Side-chain preferences of a minibinder against a winged helix-turn-helix domain

The site on this target, a winged helix-turn-helix domain-containing protein from Sphingomonadaceae, posed a problem of mixed chemistry. Nonpolar patches on its helices and loops lay among lysine, arginine and glutamate side chains, so a binder had to cover greasy surface while accommodating charges of both signs. Nothing was measured experimentally; all structures and binding effects were computational predictions.

Target sequence: MFGPFSLQPERQLLLHGTKPVRIGGRALDILTVLVSRAGEVVRKRELMELVWRDLTVEECNLKVNIAALRKTLGDQPIEPRYIATIVGRGYRFVSPVHIRSVLR

Starting binder, 92 residues: GLSRKELYKKYLKEFEKIYQKYYKKAQKKLIKKMAKEFYKKGFLKAKTNEEAIELLDEYVNFFIVENADEKTALKISKEMEKFEKKLKKLLQ

This is the structural model for those sequences.
């Protein structure tokens, strides 16, 4: 849980408050990786390998999905609340995360 | 090499050209507004031209997704990626 959102990766579900949020599967997978490693920089290549495992995709696929994720969260790239671009390295989830079932 | 201002202008000119293949007139004002805001808040903070391109690319993709449907957004982003690769070679 972070901000007004609840992420349930096993159900492929993102909630805003109690309401399901429409989000693409790839964008949800990206969010799941970033939230699971909150505070850590995740490199672009690693994200692409984790999300598109058996596929060779162009970096534009990652970039469009990051942008879509930011739009869904009400975020933006310059003064991010949730997803920061770490120039030359990758992305970092920067909002506090509370794990509903297991805190540690 | 390119100055930071010339890099900015070259990148945004190509973006406007590519974007207008899909969306005419109504988006030109939005692109100009985006360009001014991004220049002040983001682009000037980059330490290298390569970092500046990365920041430009992040903001441009955000604009694309905000203002285009998913299928068209990916097409535009793919064309910009080809240009970005050429631009990065020129900076080497």
């Amino acid at each position: 849980m972070f901000g007004p959102f609840s992420l349930q990766p096993e159900r492929q579900l993102l909630l805003h408050g109690t309401k399901p949020v429409r989000i693409g599967g790839r964008a949800l997978d990206i969010l799941t990786v970033l939230v699971s490693r909150a505070g850590e920089v995740v490199r672009k290549r690693e994200l692409m390998e984790l999300v598109w495992r058996d596929l060779t995709v162009e970096e534009c696929n990652l970039k469009v999905n990051i942008a879509a994720l930011r739009k869904t969260l009400g975020d933006q790239p310059i003064e991010p609340r949730y997803i920061a671009t770490i120039v030359g390295r990758g992305y970092r989830f920067v909002s506090p995360v509370h794990i509903r079932s297991v805190l540690r | 090499g390119l100055s930071r201002k010339e890099l900015y202008k070259k990148y945004l000119k190509e973006f406007e050209k590519i974007y207008q293949k899909y969306y005419k007139k109504a988006q030109k004002k939005l692109i100009k507004k985006m360009a001014k805001e991004f220049y002040k808040k983001g682009f000037l903070k980059a330490k290298t031209n390569e970092e500046a391109i990365e920041l430009l690319d992040e903001y441009v993709n955000f604009f694309i997704v905000e203002n285009a449907d998913e299928k068209t957004a990916l097409k535009i982003s793919k064309e910009m990626e080809k240009f970005e690769k050429k631009l990065k070679k020129l900076l080497q």

Helix 3 of the binder formed the middle of the interface, where its Glu54, Asp57 and Glu58 paired with target Lys44, Lys63 and Arg70, respectively. Helix 4 lay against target Cys60 and its neighbors, and helix 2 reached target Ile78. Each mutant was made from the incumbent, the best design at that point, and compared with it. All substitutions were in the binder.

1. Glu84 to Leu, in helix 4, was predicted to strengthen binding. The glutamate had formed a salt bridge with target Lys63, which the leucine only grazed. Binder Asp57 packed less against that lysine but kept its own salt bridge, so the second acid may have been dispensable. Binder Phe62 also gained contact with target Ala67. This mutant became the incumbent.

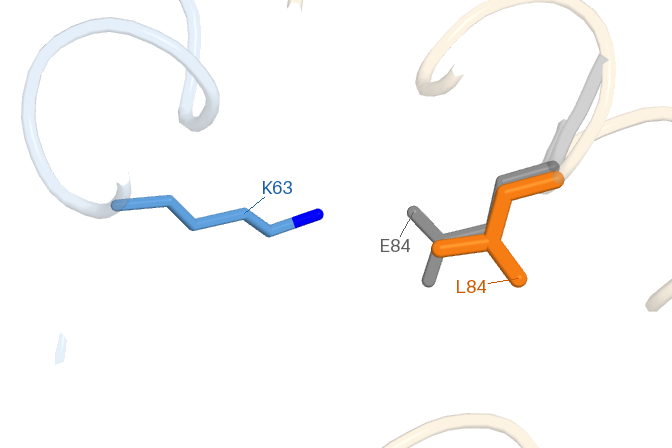
Glu84 to Leu beside target Lys63, with the old side chain in gray, the new one in orange and the target in blue. Dashes in these pictures mark polar contacts in a single prediction; the text goes by what most predictions agree on, which may be fewer bonds.

2. Glu54 to Lys, Asp57 to Phe and Lys78 to His were together predicted to weaken binding greatly. The mutant could not be placed reliably on the target, leaving no new contacts to interpret. The helix 3 substitutions removed the acidic partners of target Lys44 and Lys63 and put a positive charge where Lys44 had paired, a plausible cause. None was kept.

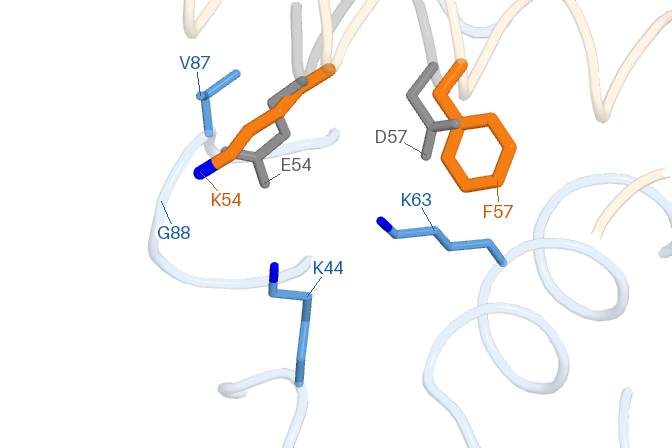
Glu54 to Lys and Asp57 to Phe, with target Lys44, Lys63, Val87 and Gly88.

3. The mutant with Glu54 to Gln, Leu74 to Met and Glu81 to Met was predicted to bind more weakly. Gln54 still touched target Val87 and hydrogen-bonded to the target Gly88 backbone, but a neutral amide could not form the salt bridge with target Lys44. In helix 4, Met74 added contact with target Val64, while Met81 kept packing but lost hydrogen bonds to the backbone of target Glu59 and Cys60. The polar losses probably outweighed the added packing.

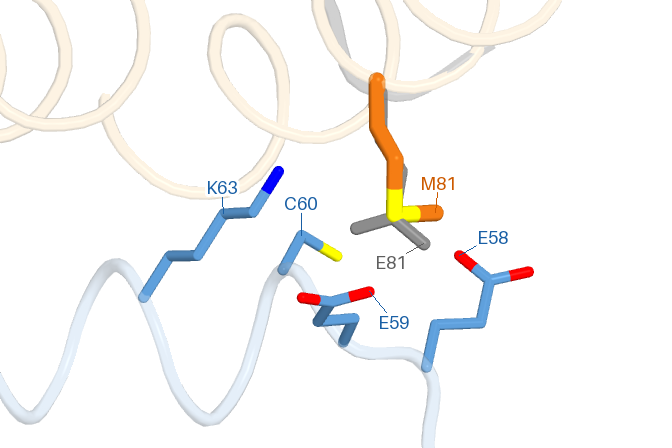
Glu81 to Met, with target Glu58, Glu59, Cys60 and Lys63.

4. Gly42 to His, in a binder loop, was predicted to be neutral. The histidine settled against target Ile78, where glycine had made no lasting contact. However, binder Lys41 left that isoleucine and binder Tyr59 left target Pro77, perhaps cancelling the gain. The incumbent stayed.

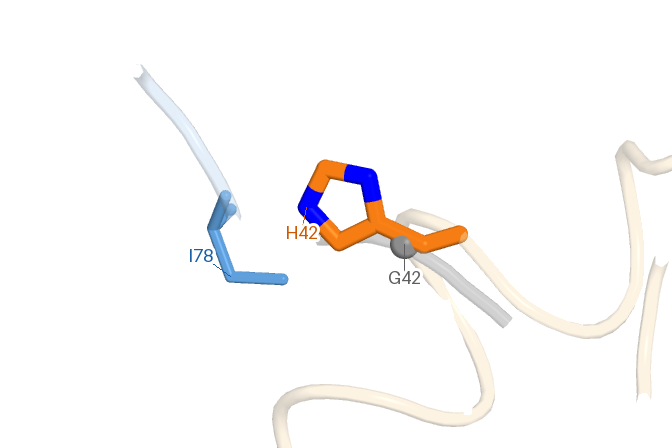
Gly42 to His, with target Ile78.

5. Combining Glu58 to Gln, Asn61 to Glu and Leu74 to His was predicted to be deleterious. Binder Gln58 preserved the hydrogen bonds to target Thr85 and Tyr91, but the salt bridge with target Arg70 became a hydrogen bond. Binder Glu61 packed against target Lys63 and Val64, and His74 shifted from target Cys60 and Asn61 to Val64. Either the lost ion pair or the lost leucine packing could have been responsible.

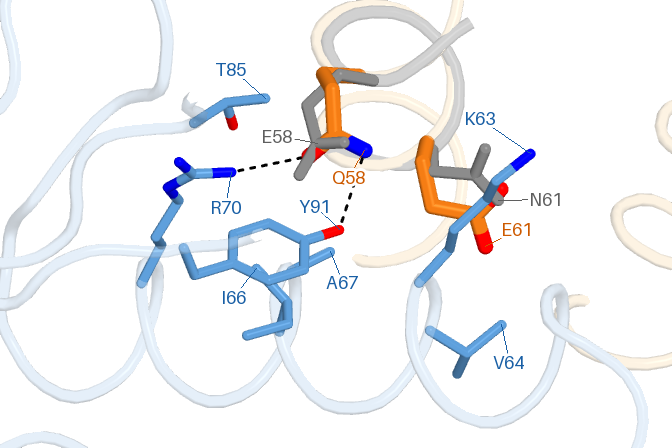
Glu58 to Gln and Asn61 to Glu, with target residues including Lys63, Val64, Arg70, Thr85 and Tyr91.

6. Tyr23 to Asp, Phe62 to Leu and Lys78 to Arg were jointly predicted to be beneficial. In helix 3, Leu62 stayed against target Arg70 and Gln76 and exchanged target Ala67 and Pro77 for Lys71, which binder Glu66 now also touched. In helix 4, Arg78 remained on target Cys60 and added a salt bridge to target Glu58. Loop position 23 had no stable contact before or after, so the other two substitutions were likelier contributors, though neither was isolated. All three were carried forward.

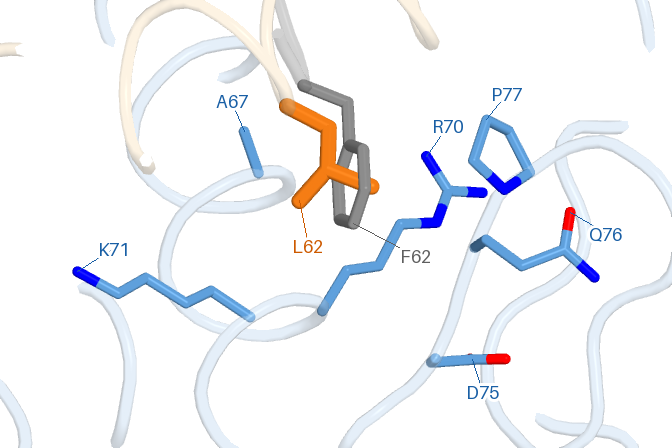
Phe62 to Leu, with target Ala67, Arg70, Lys71, Asp75, Gln76 and Pro77.

7. With Glu51 to Tyr, Leu62 to Asn and Glu66 to Asp, all in helix 3, the design was predicted to bind far more weakly. Tyr51 maintained contact with target Val87, and Asp66 even gained a salt bridge to target Lys71. Asn62, however, scarcely reached the surface that leucine had covered, and binder Glu54, Leu55 and Glu58 lost contacts with target Gly88, Val87 and Tyr91. A small polar amide was probably a poor match for the hydrocarbon stems of target Arg70 and Lys71.

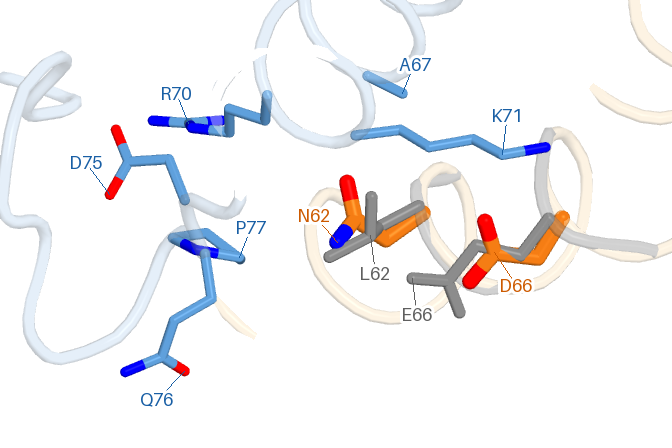
Leu62 to Asn and Glu66 to Asp, with target residues including Arg70, Lys71 and Gln76.

8. On its own, Glu54 to Trp was predicted to be harmful. The indole lay against target Lys44, Val87 and Gly88, but the salt bridge to the lysine and the backbone hydrogen bond to the glycine disappeared. This single substitution suggested that bulk could not replace the carboxylate here.

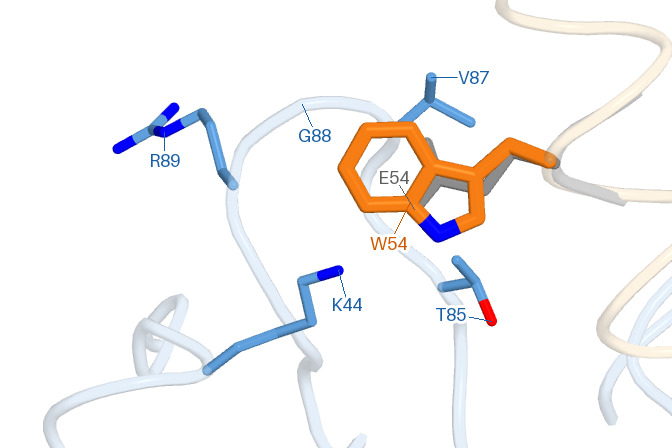
Glu54 to Trp, with target Lys44, Thr85, Val87, Gly88 and Arg89.

9. Gly42 to His, repeated on the newer incumbent, was predicted to leave binding about the same. Glycine had brushed target Ile78 and histidine packed against it, this time with no losses elsewhere. The extra contact apparently counted for little, and the substitution was not adopted.

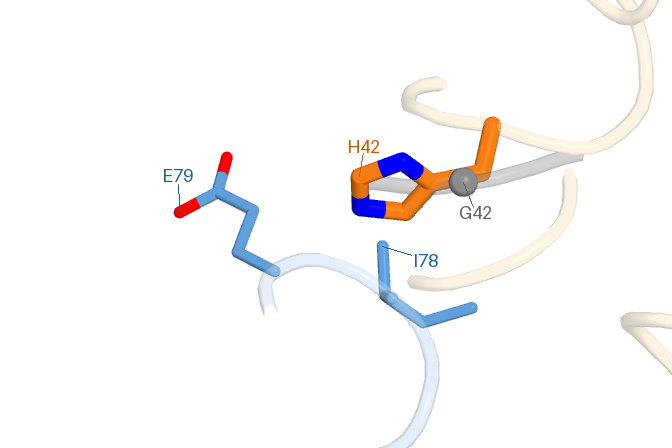
Gly42 to His, with target Ile78 and Glu79.

10. Ala35 to Ser, Val65 to Gly and Glu81 to Lys were predicted to be strongly deleterious as a set. Position 35, in helix 2, stayed off the interface. Gly65 gave up the valine's fit against target Ala67 and Ala68, and glycine may also have loosened helix 3. Lys81 removed a like-charge approach to target Glu59 but lost the hydrogen bond to the target Cys60 backbone. Packing on target Val87 and Tyr91 also diminished, and new helix 4 contacts with target Cys60 and Val64 evidently did not compensate.

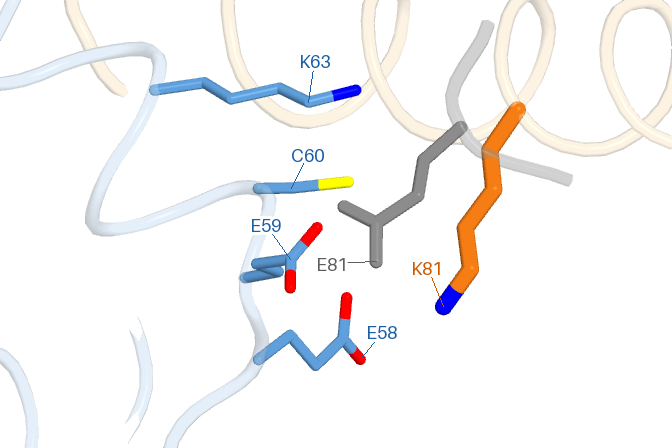
Glu81 to Lys, with target Glu58, Glu59, Cys60 and Lys63.

11. Phe38 to Leu, Lys41 to Gln and Leu55 to Glu were predicted to weaken binding. The smaller Leu38 in helix 2 no longer reached target Ile78, and Glu55 in helix 3 lost the leucine's contact with target Val87. Loop position 41 remained marginal. Uncovering these nonpolar target residues was a likely cost, along with the contacts that binder Glu54 and Glu58 lost with target Gly88 and Tyr91.

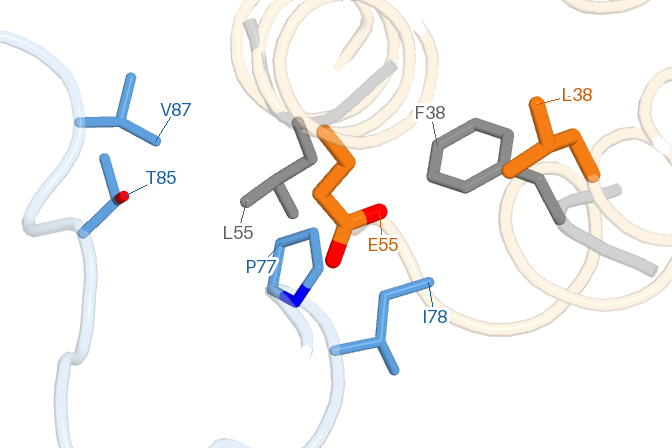
Leu55 to Glu and Phe38 to Leu, with target Pro77, Ile78, Thr85 and Val87.

12. Lys41 to Met, Tyr59 to Met and Leu84 to Tyr were predicted to be harmless, though without benefit. Met59 in helix 3 covered target Pro77 and Ile78 as tyrosine had, suggesting that the ring was not essential. Positions 41 and 84 stayed at the fringe, while binder Glu81 traded its backbone hydrogen bond with target Cys60 for a salt bridge with target Lys63. The incumbent was retained.

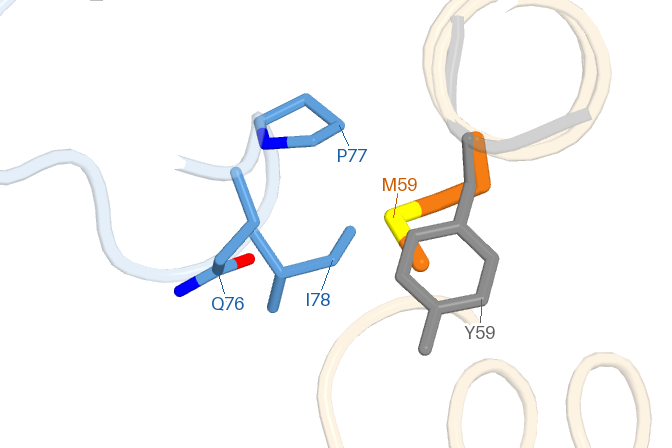
Tyr59 to Met, with target Gln76, Pro77 and Ile78.

13. The mutant carrying Gln27 to Met, Gly42 to His and Glu81 to Thr was predicted to bind more tightly. Thr81 hydrogen-bonded to target Lys63, giving up the glutamate's contacts with target Cys60 but also its like-charge approach to target Glu59. His42 rested on target Ile78, and position 27 in helix 2 remained out of contact. Binder Leu55 moved from target Val87 to Pro77 and Ile78, and hydrogen bonds to target Gly88 and Tyr91 lapsed. Since His42 alone had been neutral, exchanging repulsion for a hydrogen bond at position 81 was a plausible but unproven explanation. This mutant became the incumbent.

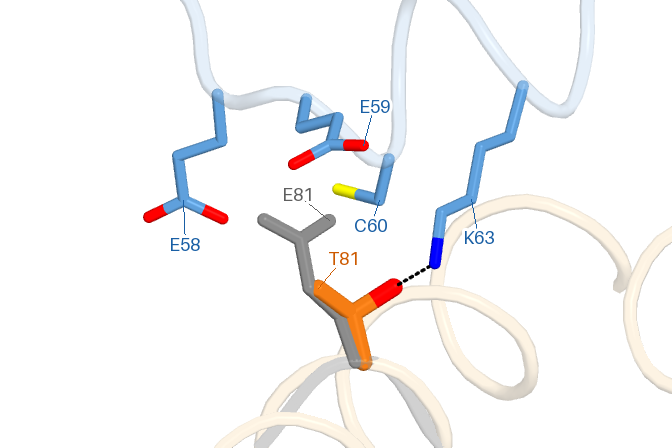
Glu81 to Thr, with target Glu58, Glu59, Cys60 and Lys63.

14. Leu55 to Ala, Ala73 to Arg and Leu74 to Phe were predicted to be harmful in combination. Ala55 was too short to reach target Pro77 and Ile78. In helix 4, Arg73 packed against target Val64, which binder Val65 no longer touched, and brought a positive charge near target Lys71. Phe74 kept the leucine's partners, so lost packing and repulsion seemed the likelier causes.

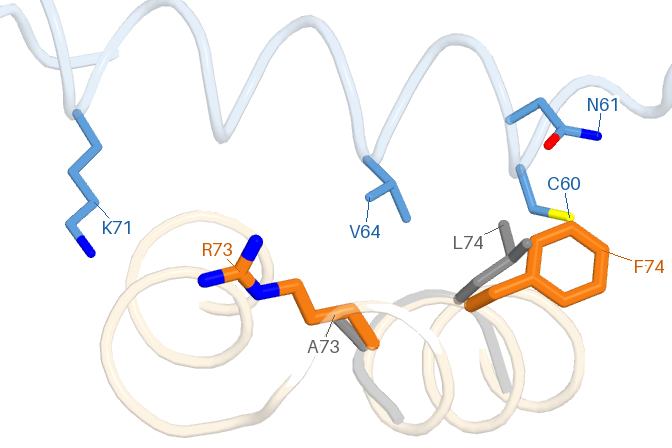
Leu74 to Phe and Ala73 to Arg, with target Cys60, Asn61, Val64 and Lys71.

15. Glu54 to Gln, Asp57 to Tyr and Glu58 to Asp were predicted to weaken binding severely. Gln54 and Tyr57 both touched the target, but the salt bridges to its Lys44 and Lys63 were gone, as was the hydrogen bond from binder Thr81. The shorter Asp58 still paired with target Arg70 and hydrogen-bonded to target Thr85, though it no longer packed there. The result again pointed to the charges on helix 3.

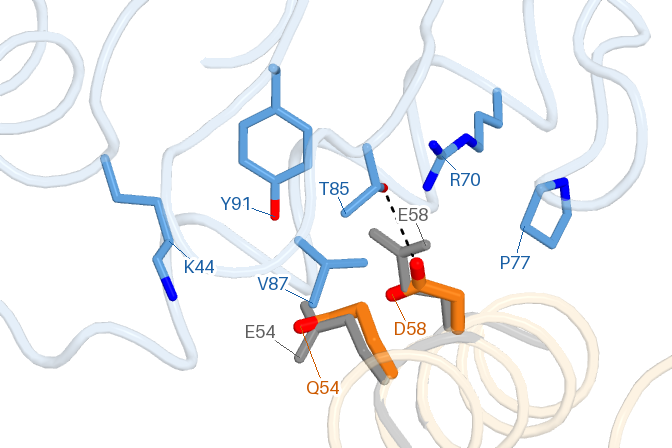
Glu58 to Asp and Glu54 to Gln, with target Lys44, Arg70, Pro77, Thr85, Val87 and Tyr91.

16. After Leu62 to Tyr, Glu66 to Trp and Arg78 to Ile, binding was predicted to be much weaker. Tyr62 gained a hydrogen bond to the target Asp75 backbone but left target Lys71, which Trp66 still touched. Ile78 lost the salt bridge to target Glu58, although binder Lys85 took over that pairing. Binder Val65 and Thr81 lost contact with target Val64 and Lys63, respectively. The larger rings may have shifted the fit, but the contacts did not fully explain so large an effect.

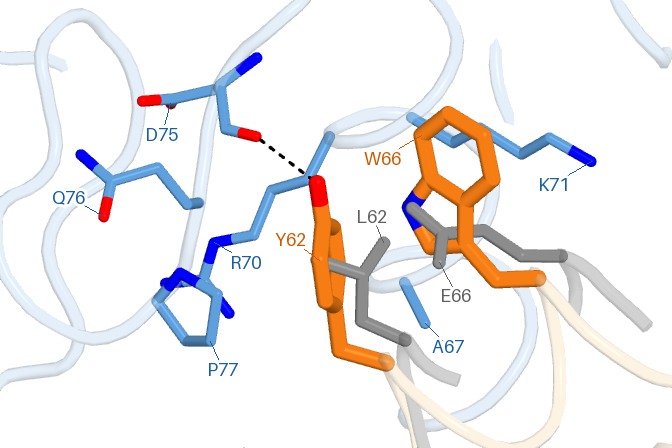
Leu62 to Tyr and Glu66 to Trp, with target residues including Arg70, Lys71, Asp75 and Gln76.

The best design overall was mutant 13: GLSRKELYKKYLKEFEKIYQKYDKKAMKKLIKKMAKEFYKKHFLKAKTNEEAIELLDEYVNLFIVENADEKTALKISREMTKFLKKLKKLLQ

It carried Tyr23 to Asp, Gln27 to Met, Gly42 to His, Phe62 to Leu, Lys78 to Arg, Glu81 to Thr and Glu84 to Leu. Its interface was modelled with confidence, and it was predicted to bind far more tightly than the starting binder.

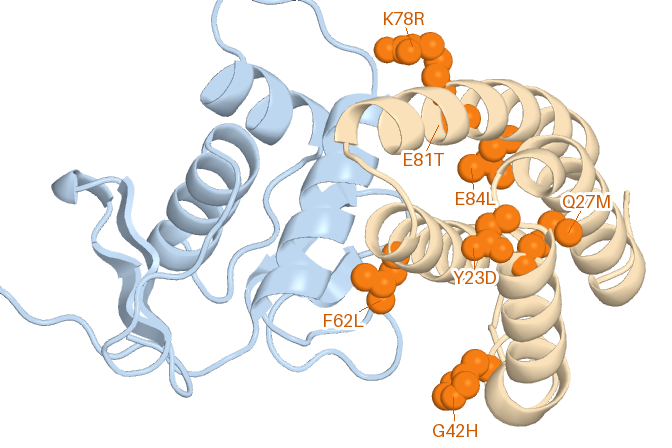
The final complex, with the target in pale blue, the binder in pale orange and the side chains that differ from the start as orange spheres.

The predictions favored acids at binder positions 54, 57 and 58, facing target Lys44, Lys63 and Arg70, although only position 54 was tested alone. Around these they favored nonpolar cover: binder Phe38, Leu55 and Tyr59 or Met59 on the target's Pro77 and Ile78 loop, and binder Leu62, Val65 and Leu74 along the target helix spanning Cys60 to Lys71. On helix 4, the preferred designs had Arg78 opposite target Glu58, a small hydrogen-bonding side chain at 81 and an uncharged one at 84. The predictions disfavored mutants that removed the helix 3 acids, shrank the nonpolar side chains at 38, 55 or 65, put a small polar residue at 62, placed large rings at both 62 and 66, or set a positive charge beside target Lys71. Most of that evidence came from combined substitutions.